Researcher: The target is the STAS-domain MlaB component of the Mla ABC-type transporter from Streptomyces.

Target sequence: MPQGSPSPVNRPNENRSPLTVTVLAGVQGGEDILLLSGRLDVLTMHTLRDYVWYCLSRNQRRIRLDMAGISQCESGALHGVAGLQEGLSAAGGYLRITSASESVREARNAVRLPRDFLG

Starting minibinder: MSSKTLEEALKKAYKVYEKVIKETKDEKDRKLLEKVYNLIVRELEKFENGEPVDEDEAIKVLGKADLVLEVVKLSQ

Computed backbone of the complex, before any changes:
């Protein structure tokens, strides 16, 4: 039993990243799933990039991106996501967005992206 | 991101790609780098020629460039 345990009451800490990414690592020959939650904008894009890099470091270039948990999405950030998508495609993999929140769909509609960006 | 900041980022990517292409012997990797390098050059030419700059396209090119560079780095 741990001694001197910290207080059990823990509210969200403002030091936590406004974007949370959960990795569901795939089996050999499969794909990784990145589950996104929170805010996606130019300031949080680095967090997504870090997790994509983590996939690359494990030699995984097939990535499924679940954006159903994105509650706030800046339209300009989606160009960064499209860049990652194009980079993975060029490298023989893919980044496929399998789910999108209403915020993501609204942000998508506000900018010009390839028609297969979502899907 | 401001137009000046985008131009600076593109110039940095250009210099890195120039060096890495020269150092890369694998044909497949070199071709991939050259394709992206050409995109970077095209974006920079818009600044030089005074053409309208599509900031969204430049952001996309930079993202692609960063990822491709990482993939080639890891394949070494």
């Amino acid at each position: 039993m741990p001694q001197g345990s910290p207080s059990p009451v823990n509210r969200p800490n403002e030091n936590r990243s406004p974007l949370t990414v959960t990795v569901l690592a795939g089996v050999q020959g499969g794909e990784d799933i990145l589950l996104l939650s929170g805010r996606l904008d130019v300031l949080t894009m680095h967090t997504l990039r870090d997790y994509v890099w983590y996939c690359l470091s494990r030699n995984q270039r097939r990535i499924r991106l679940d954006m159903a948990g994105i509650s706030q999405c800046e339209s300009g950030a989606l160009h960064g996501v499209a860049g990652l998508q194009e980079g993975l495609s060029a490298a023989g993999g893919y980044l496929r967005i399998t789910s999108a929140s209403e915020s993501v769909r609204e942000a998508r509609n506000a900018v010009r992206l390839p028609r297969d960006f979502l899907g | 991101m401001s137009s000046k900041t985008l131009e600076e980022a593109l110039k940095k990517a250009y210099k890195v790609y120039e060096k890495v292409i020269k150092e890369t012997k694998d044909e497949k990797d070199r071709k991939l780098l050259e394709k992206v390098y050409n995109l970077i050059v095209r974006e920079l030419e818009k600044f030089e020629n005074g053409e309208p700059v599509d900031e969204d396209e430049a952001i996309k090119v930079l993202g692609k460039a960063d990822l491709v560079l990482e993939v080639v780095k890891l394949s070494q």

Modeller: All structures and binding effects here are model predictions, not experimental findings.

Researcher: D66, on the binder's third helix, rests against target W53. Does D66K make a better or a worse predicted binder?

Modeller: A far worse one, with no reliable bound structure. Reversing the charge near target R49 may cause repulsion.

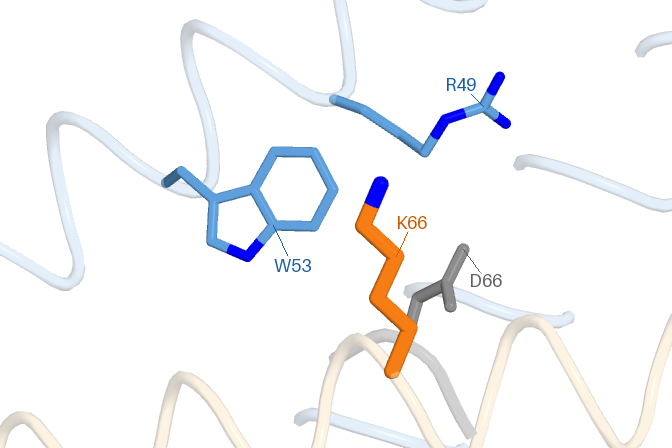
D66K beside target R49 and W53, with the old side chain gray, the new one orange and target residues blue. Only one of the repeated predictions is pictured each time, with dashes for its possible hydrogen bonds; the text counts only contacts that most of the models share.

Researcher: Binder K60 touches target A82 and G83 and forms a salt bridge with E86. Claim: K60N is predicted to beat the reference, our best design so far. Agree or disagree?

Modeller: Disagree; predicted binding is far worse, and the binder's placement is uncertain. Short, neutral asparagine cannot keep the salt bridge, which probably matters.

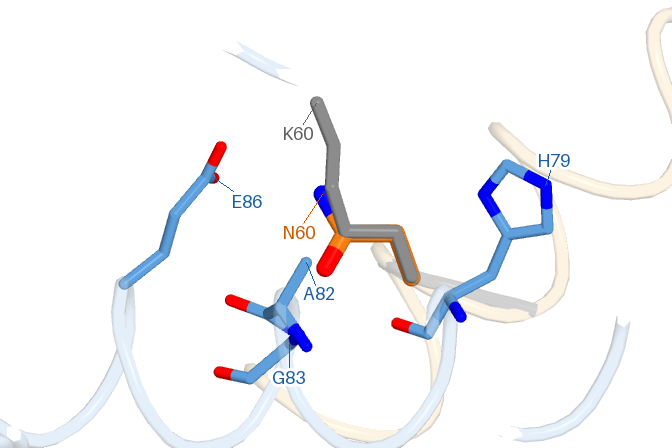
K60N overlaid on the reference pose, with target H79, A82, G83 and E86.

Researcher: Binder D56 hydrogen-bonds to target H79, and binder E70 lies against target W53 and L56. Is D56N with E70Q worth synthesizing for tighter binding?

Modeller: No, it is predicted to bind worse. Both amides keep their neighbours, but N56 lacks the hydrogen bond. Binder L67 loses target W53, while binder K64, D66 and L74 gain target G83, R49 and S57, respectively. The losses may outweigh the gains, though neither mutation is isolated.

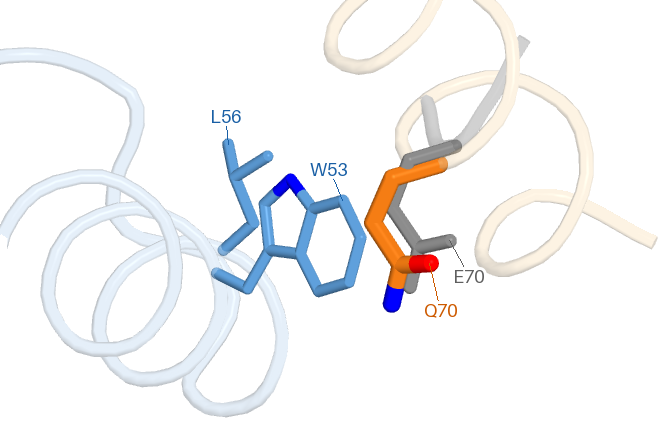
E70Q with target W53 and L56.

Researcher: Binder L74, like E70, touches target L56. Is E70H with L74I an improvement on the reference?

Modeller: No, it is a large predicted step backward, without a dependable complex. A ring at 70 or earlier branching at 74 might fit this patch poorly.

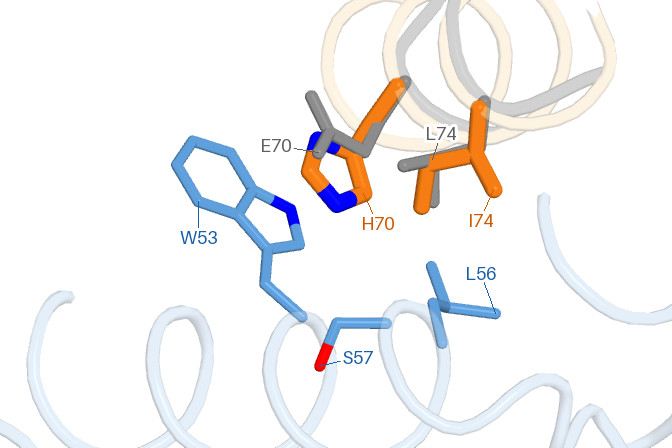
E70H and L74I with target W53, L56 and S57.

Researcher: Binder D66 meets target W53, while binder V68 only grazes target G87 and A90. Does D66E with V68F strengthen the hold?

Modeller: No, modelled binding gets much weaker, and no clear docking emerges. Phenylalanine may be too bulky so near the target helix, though the longer acid could contribute.

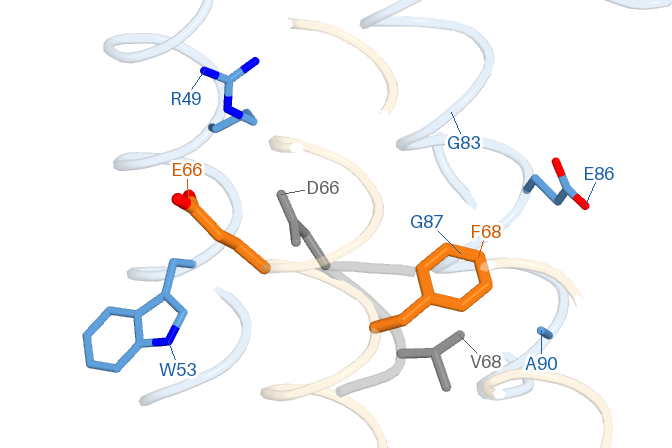
V68F and D66E with target R49, W53, G83, E86, G87 and A90.

Researcher: What consequence does V68Q alone have at that glancing contact?

Modeller: Predicted binding becomes much weaker, with no trustworthy pose. Valine's sparse contacts don't explain this; perhaps only a compact, nonpolar group fits.

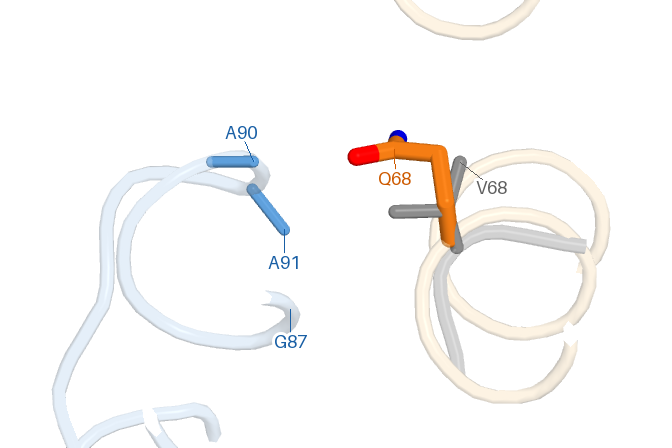
V68Q overlaid on the reference pose, with target G87, A90 and A91.

Researcher: D66N with L74I alters the binder's contacts with target W53 and L56. Is that a better or a worse binder?

Modeller: Far worse in the prediction, which leaves the complex unresolved. Both mutants containing L74I fare badly, but losing the charge at 66 could also matter.

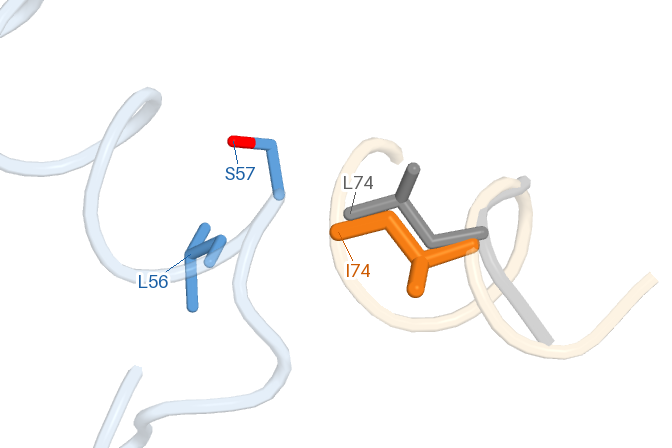
L74I overlaid on the reference pose, with target L56 and S57.

Researcher: Binder A9, in the first helix, has no stable target contact, whereas E70 meets target W53 and L56. Claim: A9E with E70K beats the reference. Agree?

Modeller: Disagree; computed binding is far worse, with no convincing arrangement. Lysine may suit that patch poorly, or glutamate at 9 may disturb the binder's fold.

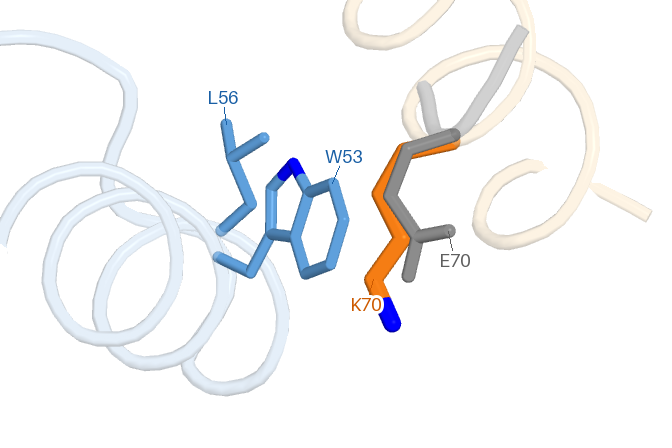
E70K with target W53 and L56.

Researcher: Back at binder V68, which brushes target G87 and A90, is V68K worth synthesizing?

Modeller: No, it is expected to bind far worse and cannot be placed reliably. Lysine, glutamine and phenylalanine are all larger than valine, suggesting limited room.

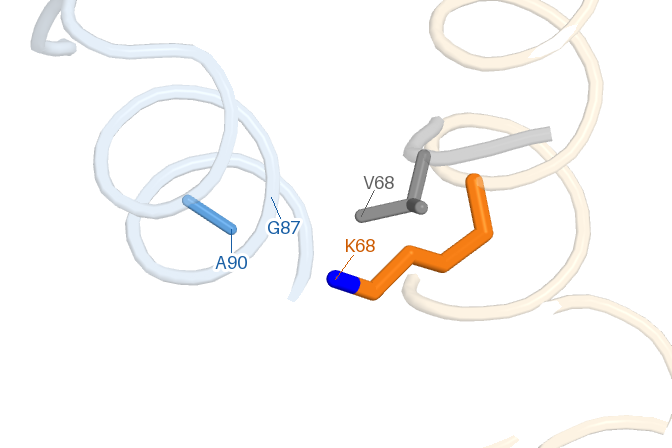
V68K with target G87 and A90.

Researcher: Binder S75, at the end of the third helix, has no lasting target contact. Is S75N an improvement?

Modeller: Yes, a predicted improvement, and it becomes the reference. N75 hydrogen-bonds to R61 in a target loop, although binder L67 loses target L56. The longer amide plausibly reaches a partner that serine cannot.

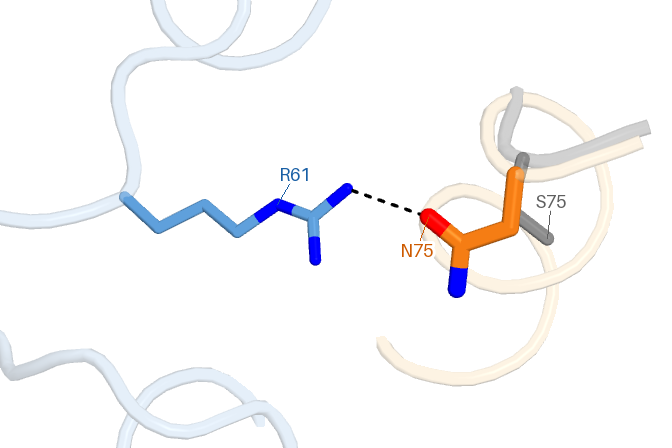
S75N with target R61.

Researcher: Binder I59 leans on target H79, and binder L67 nestles among target W53, L84, G87 and L88. Does I59V with L67K strengthen binding?

Modeller: No, predicted binding gets far weaker, with no settled pose. Burying a charge in that hydrophobic patch is probably costly, and valine may also cover H79 less well.

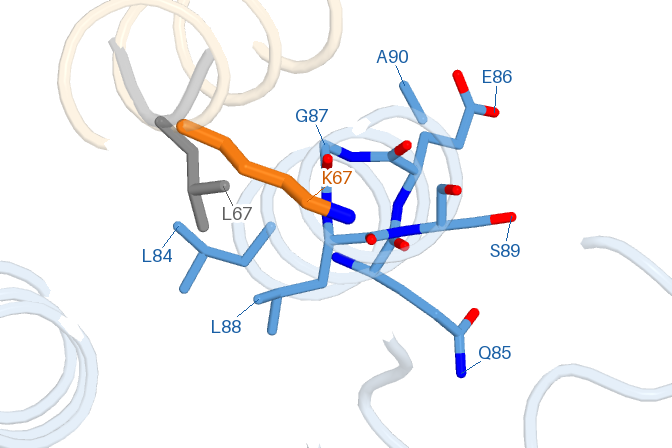
L67K overlaid on the reference pose, with target residues including L84, G87 and L88.

Researcher: What consequence does I59S with L67M have at those same contacts?

Modeller: Modelled binding becomes far weaker, and the geometry is uncertain. Serine gives up nonpolar bulk, while flexible methionine may not reproduce leucine's fit. Either could be responsible.

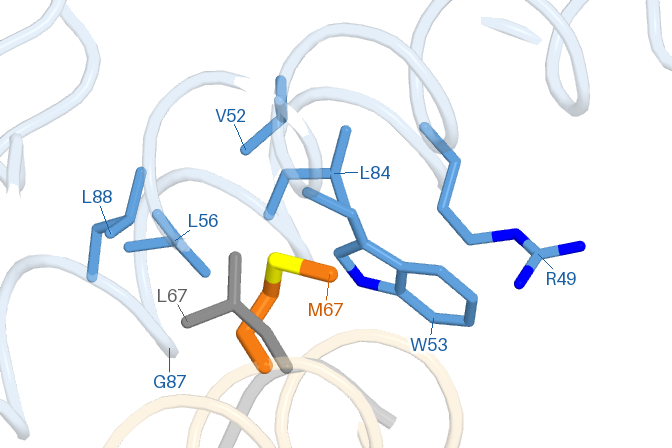
L67M with target residues including W53, L56, L84 and L88.

Researcher: Binder K64 touches target G83 and pairs with E86, while binder E70 meets target W53 and L56. Does K64H with E70L make a better or a worse binder?

Modeller: A far worse predicted binder, lacking a credible complex. Mostly neutral histidine probably forfeits the salt bridge, and leucine removes a polar group beside W53.

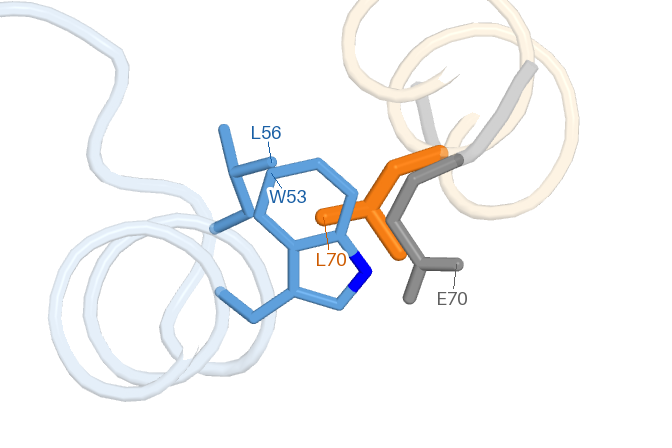
E70L overlaid on the reference pose, with target W53 and L56.

Researcher: Binder D56 hydrogen-bonds to target H79, and binder L67 occupies the hydrophobic patch. Claim: D56S with L67P beats the reference. Agree or disagree?

Modeller: Disagree; it is predicted to bind far worse. S56 touches H79 without the hydrogen bond, and P67 meets target L56, L84, G87 and L88. Binder D66 trades target W53 for a salt bridge to R49, and binder V71 and L74 lose target L56. Despite some new contacts elsewhere, proline may distort the helix, compounding the lost bond.

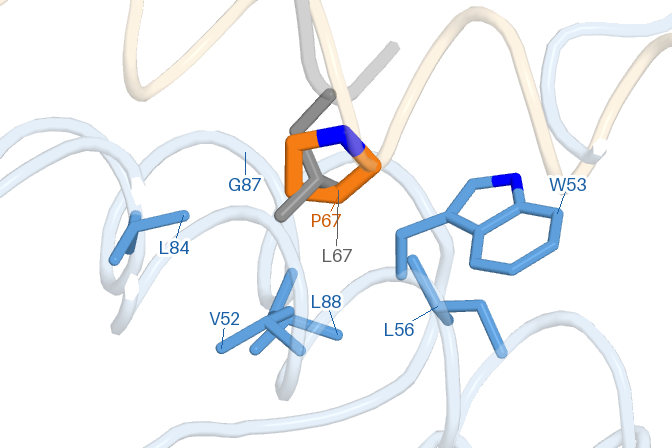
L67P with target V52, W53, L56, L84, G87 and L88.

Researcher: Binder Y37, in the second helix, has no consistent target contact. Is Y37K worth synthesizing together with D56N, at the hydrogen bond to target H79?

Modeller: Yes, it is predicted to bind better, and both mutations join S75N in the reference. N56 keeps the hydrogen bond here, K37 still has no regular partner on the target, and binder L67 regains target L56. These contacts don't clearly explain the gain, and D56N fares worse alongside E70Q, so neither mutation earns sole credit.

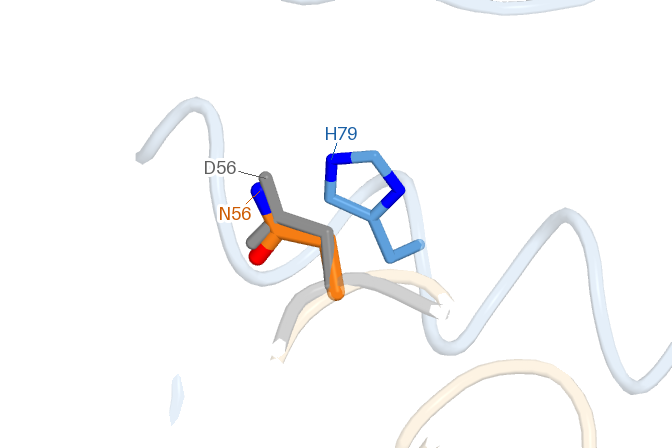
D56N with target H79.

Researcher: Binder N56 now bonds to target H79, and binder L67 touches target W53, L56, L84, G87 and L88. Does N56V with L67R strengthen the hold?

Modeller: No, computed binding gets much weaker, with no well-defined docking. Valine's side chain cannot hydrogen-bond, and arginine probably suits the nonpolar patch poorly.

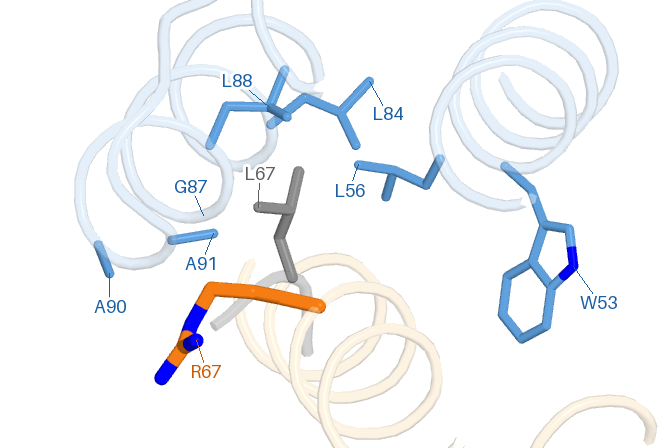
L67R with target residues including W53, L56, L84 and L88.

Researcher: Binder V20, in the first helix, makes no persistent target contact, and D66 rests on target W53. What consequence does V20Q with D66W have?

Modeller: Predicted binding becomes stronger, and both are kept. Q20 stays off the interface, while W66 spreads across target R49, W53 and L84. Binder E70 gains a hydrogen bond to W53 but leaves target L56, and binder L74 reaches target S57. Binder L67 loses W53, and N75 loses its bond to target R61. The broad indole may cover surface that lysine, glutamate and asparagine cannot, though Q20 could contribute.

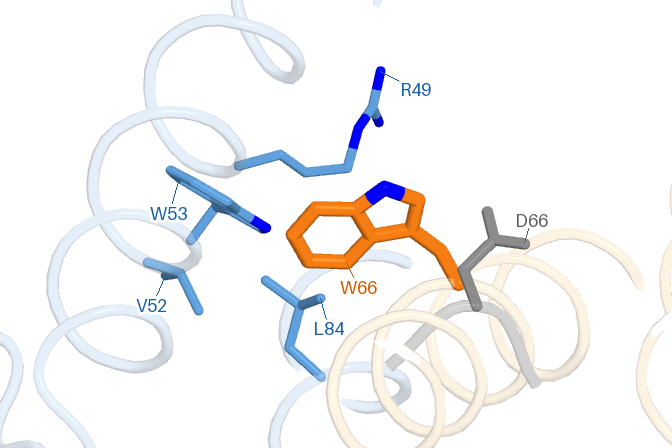
D66W with target R49, V52, W53 and L84.

Researcher: Which design is best overall?

Modeller: The one carrying V20Q, Y37K, D56N, D66W and S75N, predicted to bind far better than the start.

Final sequence: MSSKTLEEALKKAYKVYEKQIKETKDEKDRKLLEKVKNLIVRELEKFENGEPVDENEAIKVLGKAWLVLEVVKLNQ

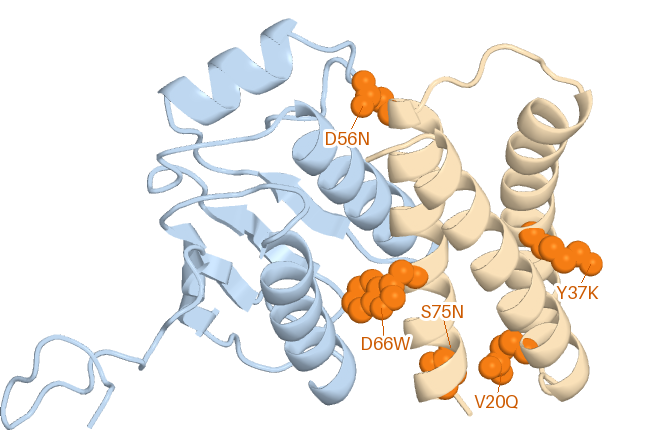
The final complex, with the target pale blue, the binder pale orange and side chains that differ from the start as orange spheres.

Researcher: What does this target want from a binder?

Modeller: The predictions favor an interface carried by the binder's third helix. Its hydrophobic centre has leucine at 67 against target L56, L84, G87 and L88, and tryptophan at 66 over target R49, W53 and L84. Binder V71 and L74 extend the cover over target L56.

Around that centre, they favor lysines at 60 and 64 paired with target E86, glutamate at 70 bonding to target W53, and isoleucine at 59 with a small polar residue such as asparagine at 56 beside target H79. Asparagine is favored at 75, although its hydrogen bond does not persist.

They disfavor losing the lysine at 60, putting lysine at 66 and enlarging valine at 68. Charge or proline at 67 also looks best avoided, though that evidence comes only from paired mutations.